# Fitting an antibody to ribosomal protein bS16

Our target was bS16, a protein of the small ribosomal subunit in bacteria. Its site combined two loops, a patch of strands and a helix.

The target sequence: MLKIKLTRIGRKGQPQYRIVVSEARTKRDTKVNDTLGFYNPLGAKSVFDLDKTKYNAWLAKGAKPTETIRKLALSTKTK

The starting antibody Fv: VH: QVQLVQSGAEVKKPGASVKVSCKAFGYTFTNNYIHWVRQAPGQGLEWVGWIDPKSGDTNYAQKFQGRVTMTRDTSISTAYMELSRLRSDDTAVYYCARRQRKTSGLDIWGQGTMVTVSS VL: DIQMTQSPSSVSASVGDRVTIACRASESIVDALNWYQQRPGKAPQLLIYAASNLHSGVPSRFSGSGSGTDFTLTINSLQPEDFATYYCQQFLLPPRTFGGGTKLEIK

In silico complex, binder last:
Amino acid sequence: MLKIKLTRIGRKGQPQYRIVVSEARTKRDTKVNDTLGFYNPLGAKSVFDLDKTKYNAWLAKGAKPTETIRKLALSTKTK
Amino acid sequence: QVQLVQSGAEVKKPGASVKVSCKAFGYTFTNNYIHWVRQAPGQGLEWVGWIDPKSGDTNYAQKFQGRVTMTRDTSISTAYMELSRLRSDDTAVYYCARRQRKTSGLDIWGQGTMVTVSS
Amino acid sequence: DIQMTQSPSSVSASVGDRVTIACRASESIVDALNWYQQRPGKAPQLLIYAASNLHSGVPSRFSGSGSGTDFTLTINSLQPEDFATYYCQQFLLPPRTFGGGTKLEIK
Repeated sequence: MLKIKLTRIGRKGQPQYRIVVSEARTKRDTKVNDTLGFYNPLGAKSVFDLDKTKYNAWLAKGAKPTETIRKLALSTKTK
Repeated sequence: QVQLVQSGAEVKKPGASVKVSCKAFGYTFTNNYIHWVRQAPGQGLEWVGWIDPKSGDTNYAQKFQGRVTMTRDTSISTAYMELSRLRSDDTAVYYCARRQRKTSGLDIWGQGTMVTVSS
Repeated sequence: DIQMTQSPSSVSASVGDRVTIACRASESIVDALNWYQQRPGKAPQLLIYAASNLHSGVPSRFSGSGSGTDFTLTINSLQPEDFATYYCQQFLLPPRTFGGGTKLEIK
């Protein structure tokens, strides 16, 4: 099952996140099928940069977003 | 000696407003967000919101939207939280806290301001 | 809003014990979790940020672990000053919600 989720990037203790599409399968080094954007919850403005065209395309292919991604996508103004 | 010093305790009647101050010492005030957190007697911590002292931008928990206003005066390194239309369930200790610049933690807290709302 | 559930709500322990406190998020928060200690009558103090990073000056007997929805604070070899209430807090999405707290009492 394909999922749309946040993955941690950034320095230890300084979390930033990449929005990715990946398989739900077990291997720790999971294949990333696509990268849809970035999220930084700590900036002066929370930076949520989502490629909505790619996001909607992956939704149409049956990818399932986490609840966090769904909430962020609904709250984001068009870029 | 980094610290946040808050204004003194307040007693208010329902329907009134309260404005709590939080003065920063020992660091550059505009470098760090200030969060406001409250704690009703015998209860847990509740996040109210934050202000960016540099820009004045704010973010409030939905529960307080329309009743809370957070401001600052950078010339005196002071943040403010004003809560209007007070009710008895607003009785709490109100804390200001500094968020670390590049990390998530609230590393410096004020001493707290008791706000009591009673008839 | 992301709900944060702490368990247990209270725990009794003796000096020297190892204590584990759990925090569960209602949806994945990756590693976006802080832990705080609050002694009676005092303001909270930061212990751990971003799930596992020990704040400066915090004794090494404290540690944090977990990711996703399930997080743990562990105190190895409990000391008298550790009897307090502990709170988790998520910072992934506003509002930056706290858990309900775990009161650690002397046995």

I'll mark heavy-chain residues H: and light-chain residues L:, numbered sequentially along each chain; residues without a prefix belong to the target. Every structure and outcome you'll meet was computed rather than measured. Each candidate was built on, and compared with, the current lead, initially the starting antibody.

## 1. H:Thr103→Val/L:Leu92→Lys

H:Thr103 only grazed the target, while L:Leu92 nestled among Leu6, Tyr17, Tyr39 and Thr68. For this pair, predicted binding was far lower. No reliable pose emerged, plausibly because a charge had entered a largely hydrophobic patch.

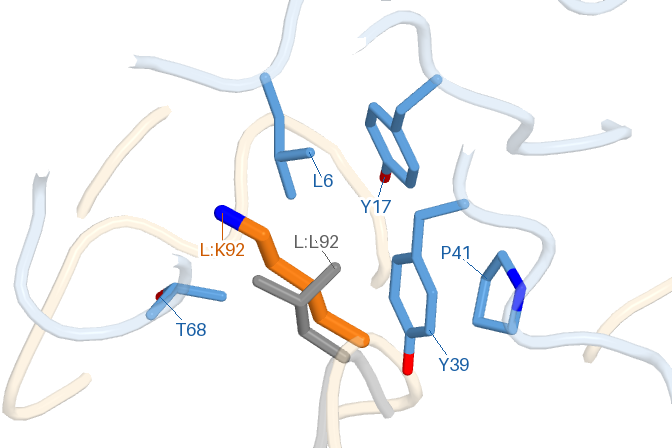
Here is L:Leu92→Lys beside Leu6, Tyr17, Tyr39 and Thr68, with the old side chain gray, the new orange and target residues blue. Here and below, any dashes link polar atoms that lie close in one sampled model; the text counts only contacts that most of the models share.

## 2. L:Ala50→Thr/L:Phe91→Tyr

L:Ala50 touched Gly13, and L:Phe91 lay against Pro15, Pro41 and Leu42. In this variant, the modelled interaction was roughly preserved, and the lead stood. Threonine met Pro15 instead, while tyrosine kept the ring's partners, suggesting room for a hydroxyl.

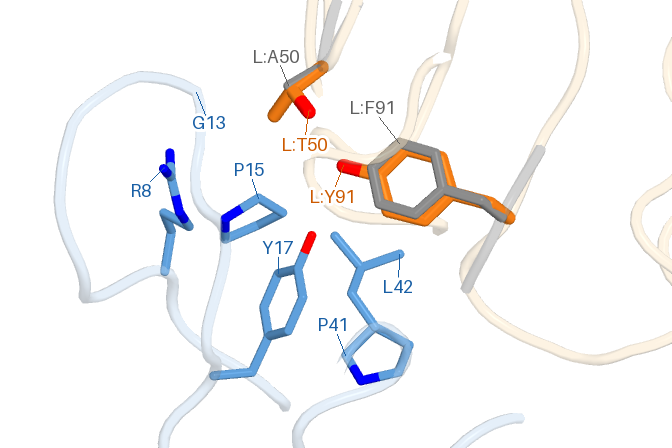
L:Ala50→Thr/L:Phe91→Tyr appears with Gly13, Pro15, Pro41 and Leu42.

## 3. L:Asp31→Phe/L:Asn53→His

L:Asp31 formed a salt bridge with Arg8 and a hydrogen bond with Tyr17; L:Asn53 touched Lys12. Following these replacements, the target was expected to be bound far worse than by the current lead. The antibody could not be placed confidently, perhaps because phenylalanine could supply neither of aspartate's polar interactions.

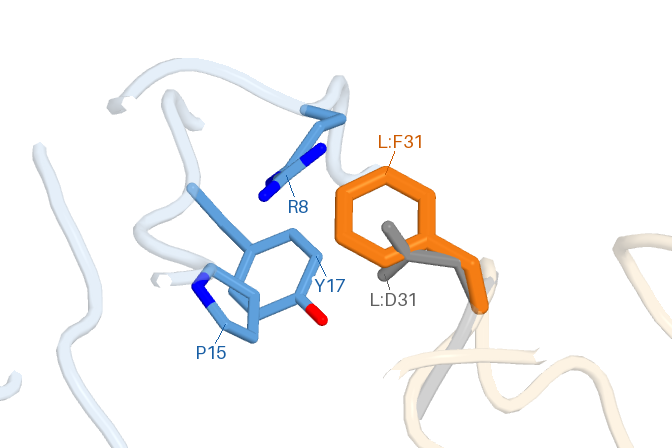
L:Asp31→Phe is overlaid on the earlier pose, near Arg8 and Tyr17.

## 4. H:Arg99→Lys/L:Glu27→Tyr

H:Arg99 rested on Leu42 and hydrogen-bonded to its backbone. L:Glu27 met the helix, hydrogen-bonding to Thr68 and pairing with Lys71. Per the model, binding moved sharply downward. Without a trustworthy pose, I can only infer that one or both polar anchors suffered.

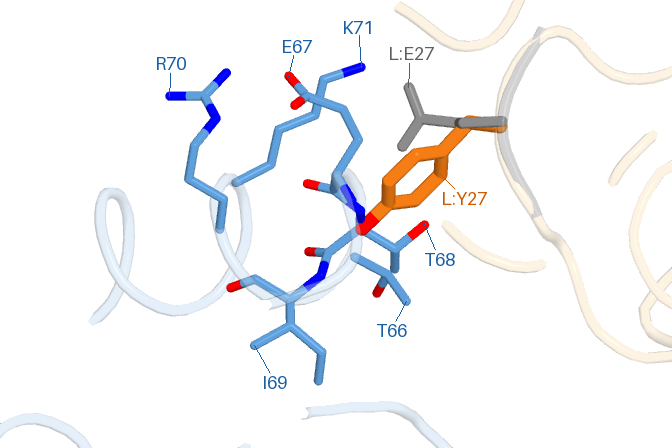
L:Glu27→Tyr is overlaid on the earlier pose, near Glu67, Thr68 and Lys71.

## 5. L:Glu27→Tyr/L:Asp31→Tyr

These two acids paired with Lys71 and Arg8, respectively. Replacing both was a predicted loss for binding. The tyrosines leaned on the same neighbours, but packing apparently could not repay the missing salt bridges and hydrogen bonds.

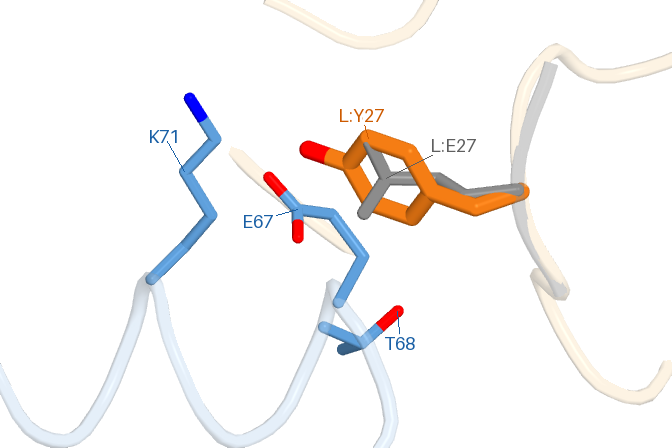
L:Glu27→Tyr appears beside Glu67, Thr68 and Lys71.

## 6. H:Arg99→Ile/H:Lys102→Gly

In the third heavy-chain binding loop, H:Arg99 held Leu42 and H:Lys102 touched Gln14. Against the current lead, computed binding came out weaker. Both new residues merely brushed the target. Isoleucine's side chain could not donate arginine's hydrogen bond, one possible cause.

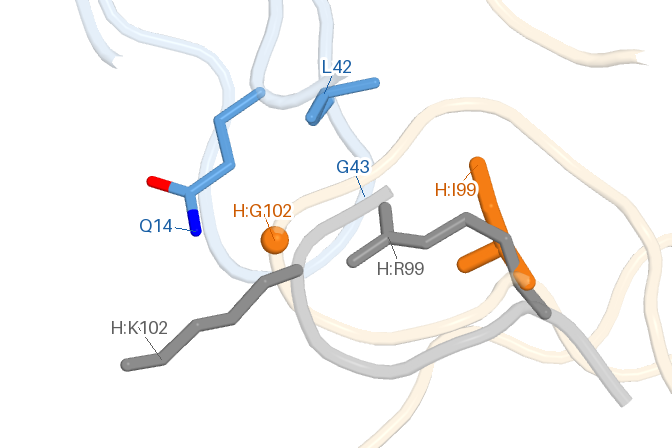
H:Arg99→Ile/H:Lys102→Gly is shown with Gln14, Leu42 and Gly43.

## 7. L:Val30→Tyr/L:Ala32→Leu

L:Val30 sat against Tyr17, which L:Ala32 scarcely reached. For this candidate, predicted binding was lower. The larger residues added contacts with Leu6, Pro15 and Pro41, but L:Glu27 lost its hydrogen bonds to Thr68, and L:Phe91 left Pro15. Extra bulk may have displaced useful neighbours.

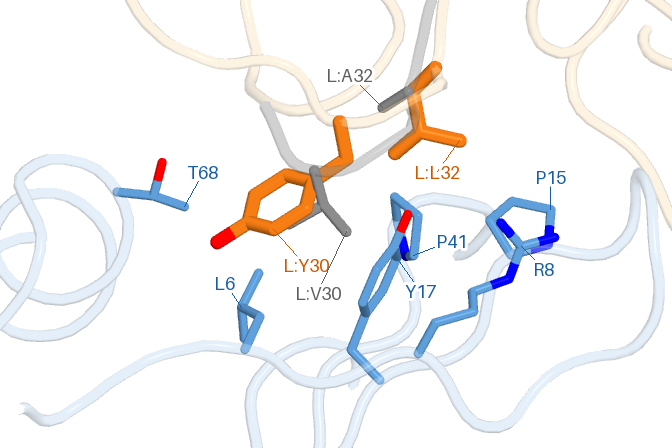
L:Val30→Tyr/L:Ala32→Leu appears among Leu6, Pro15, Tyr17 and Pro41.

## 8. L:Leu33→Val/L:Pro94→Tyr

These residues, in the first and third light-chain loops, had no lasting target contact. In this variant, the modelled interaction was strengthened, and both replacements entered the lead. Valine remained out of contact, and tyrosine just skimmed Pro41 and Leu42. Those contacts explained little; altered loop shape was one possibility.

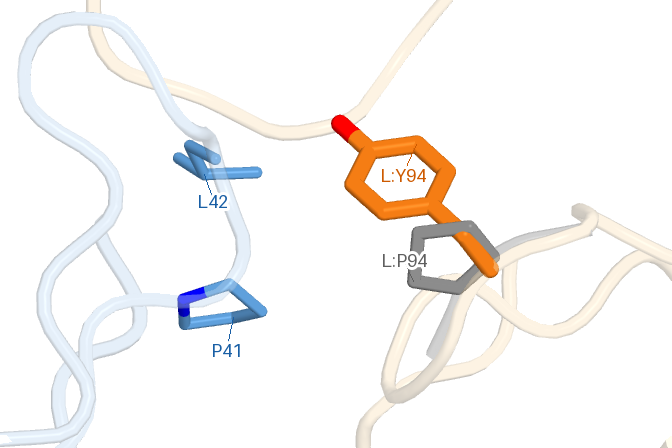
L:Pro94→Tyr is shown near Pro41 and Leu42.

## 9. H:Gln100→Arg/L:Ser52→Thr

Again, neither loop residue consistently touched the target. Following the replacements, bS16 was predicted to be bound better, and both were carried forward. Neither made steady contact itself, but H:Trp50 now met Ala44 and L:Ala50 met Pro15, suggesting an indirect effect.

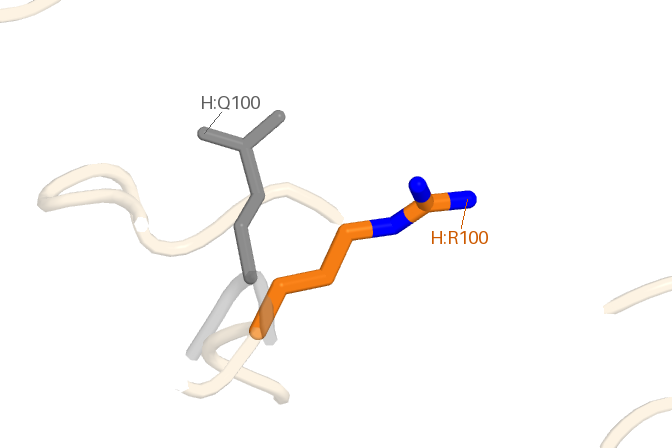
H:Gln100→Arg appears with no target residue close enough to draw.

## 10. H:Asp52→Tyr/H:Thr103→Tyr

H:Asp52 grazed Ala44, and H:Thr103 brushed Gly13, Gln14 and Leu42. Modelled binding moved neither clearly up nor down, so the lead stood. H:Tyr52 settled against Ala44, while H:Tyr103 covered Gly13 and hydrogen-bonded to Gln14. The contacts left it unclear why that brought no benefit.

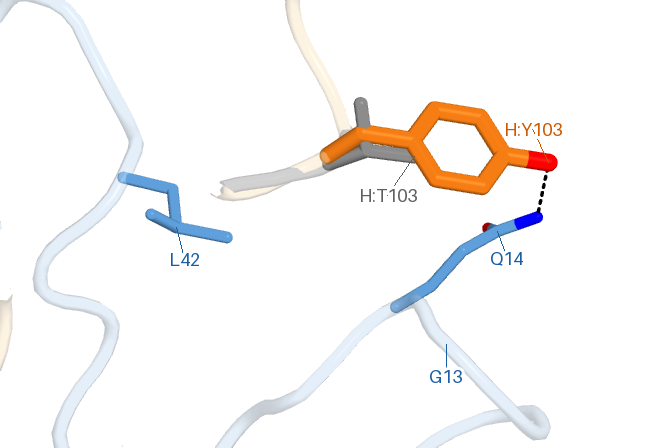
H:Thr103→Tyr is shown beside Gly13, Gln14 and Leu42.

## 11. H:Trp50→Leu/H:Lys102→Gly

H:Trp50 lay against Ala44, and H:Lys102 against Gln14. This pair was a predicted gain for binding, and the candidate became the current lead. Leucine kept Ala44, while glycine made only glancing contact. H:Asn59 took over from H:Tyr33 in hydrogen-bonding to Ala44's backbone, and packing grew around Gly43 and Arg8. Smaller residues perhaps let the loops settle. Notice that candidate 6 shared this glycine, which hinted that losing H:Arg99 had been the trouble there.

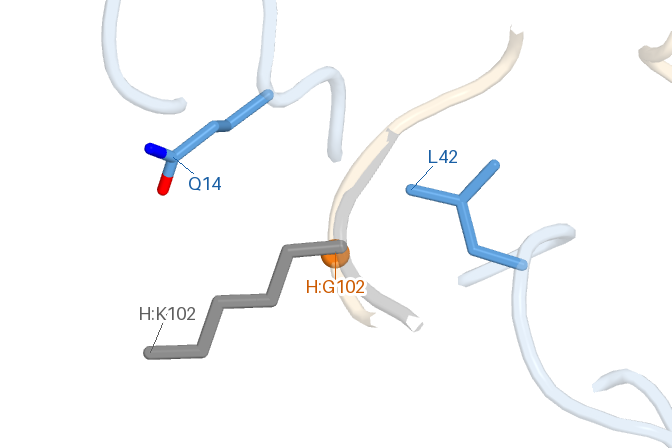
H:Lys102→Gly appears near Gln14 and Leu42.

## 12. H:Leu50→Met/L:Phe91→Trp

H:Leu50 touched Ala44, and L:Phe91 touched Pro15 and Leu42. Against the current lead, predicted binding was much weaker. Those contacts survived, and tryptophan even added Pro41, so they offered no explanation. Crowding by the larger ring is only my guess.

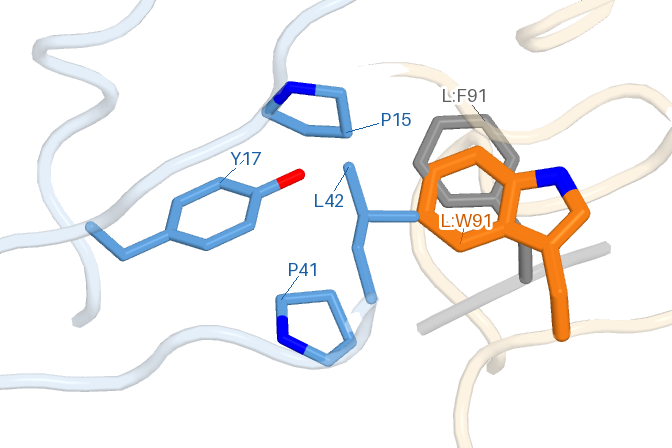
L:Phe91→Trp is shown among Pro15, Tyr17, Pro41 and Leu42.

## 13. H:Tyr33→Phe/L:Leu93→Ile

H:Tyr33 covered Gly43 and Ala44, while L:Leu93 met Thr68 and Leu72. For these replacements, computed binding held about steady, and neither was kept. Phenylalanine retained both partners, suggesting the hydroxyl was dispensable; isoleucine only skimmed Tyr39 and Thr68.

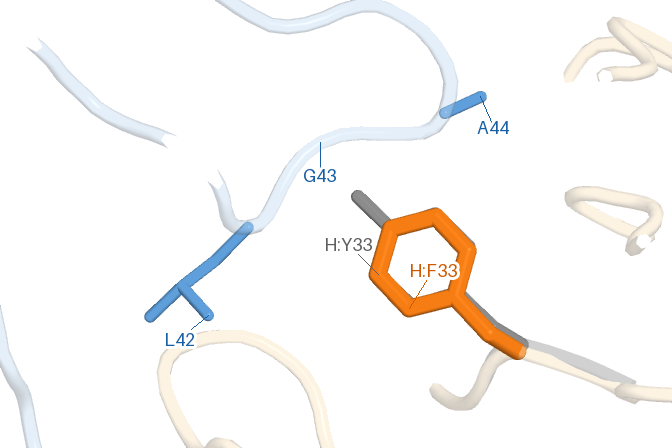
H:Tyr33→Phe appears beside Leu42, Gly43 and Ala44.

## 14. L:Ala50→Leu/L:Arg96→Ser

L:Ala50 by now only grazed Arg8, while L:Arg96 hydrogen-bonded to Pro41's backbone. In this variant, the predicted interaction was greatly weakened. Neither new residue held the target, the pose shifted, and L:Glu27 let go of Glu67 and Thr68. Serine was probably too short to reach, though leucine's bulk could also have contributed.

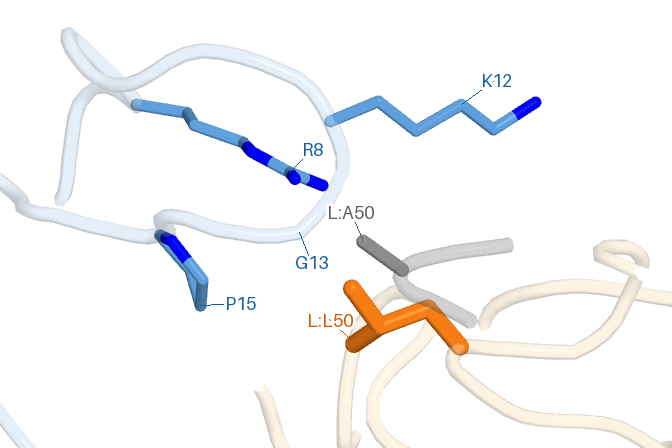
L:Ala50→Leu is shown with Arg8, Lys12, Gly13 and Pro15.

## 15. H:Arg99→Glu/L:Tyr94→Pro

H:Arg99 still held Leu42, and in the current lead L:Tyr94 touched Ala44 and hydrogen-bonded to Gly43's backbone. Following these replacements, the target was expected to be bound far worse. Glutamate scarcely reached the target, and proline lost steady contact. Losing both hydrogen bonds likely outweighed new packing elsewhere along that target loop.

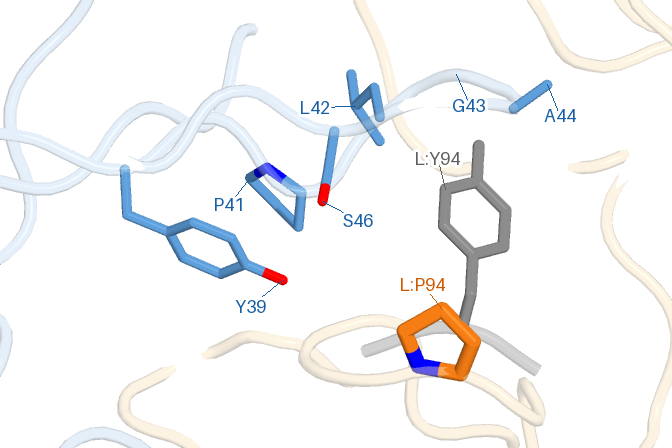
L:Tyr94→Pro appears near Pro41, Leu42, Gly43 and Ala44.

## What the predictions favored

The best design was candidate 11, with predicted binding far better than at the start. It carried H:Trp50→Leu/H:Gln100→Arg/H:Lys102→Gly and L:Leu33→Val/L:Ser52→Thr/L:Pro94→Tyr. These arrived in pairs, so none earned individual credit.

Its sequence: VH: QVQLVQSGAEVKKPGASVKVSCKAFGYTFTNNYIHWVRQAPGQGLEWVGLIDPKSGDTNYAQKFQGRVTMTRDTSISTAYMELSRLRSDDTAVYYCARRRRGTSGLDIWGQGTMVTVSS VL: DIQMTQSPSSVSASVGDRVTIACRASESIVDAVNWYQQRPGKAPQLLIYAATNLHSGVPSRFSGSGSGTDFTLTINSLQPEDFATYYCQQFLLYPRTFGGGTKLEIK

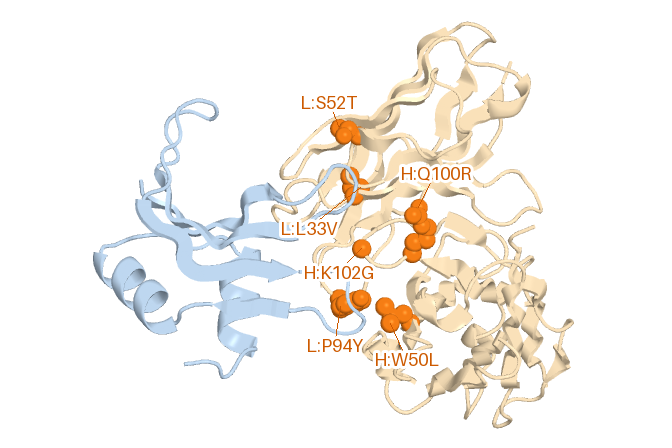
The whole final complex shows the target in pale blue, the binder in pale orange and side chains changed from the start as orange spheres.

So what did bS16 want from a binder? The predictions favored acids at L:27 and L:31, facing Lys71 and Arg8, around a hydrophobic centre: leucine at L:92 and a single aromatic ring at L:91. Along the target loop from Pro41 to Ala44, they favored side chains donating hydrogen bonds to its backbone, namely L:Arg96, H:Arg99, L:Tyr94 and H:Asn59. An aromatic ring at H:33 and leucine at H:50 supplied packing there.

With the same caution about pairs, they argued against charge at L:92, aromatics replacing the acids, losing either anchoring arginine, and much more bulk at L:30, L:32, L:50 or L:91. Extra contact alone was a poor guide; the designs predicted to bind best kept those charged anchors in place.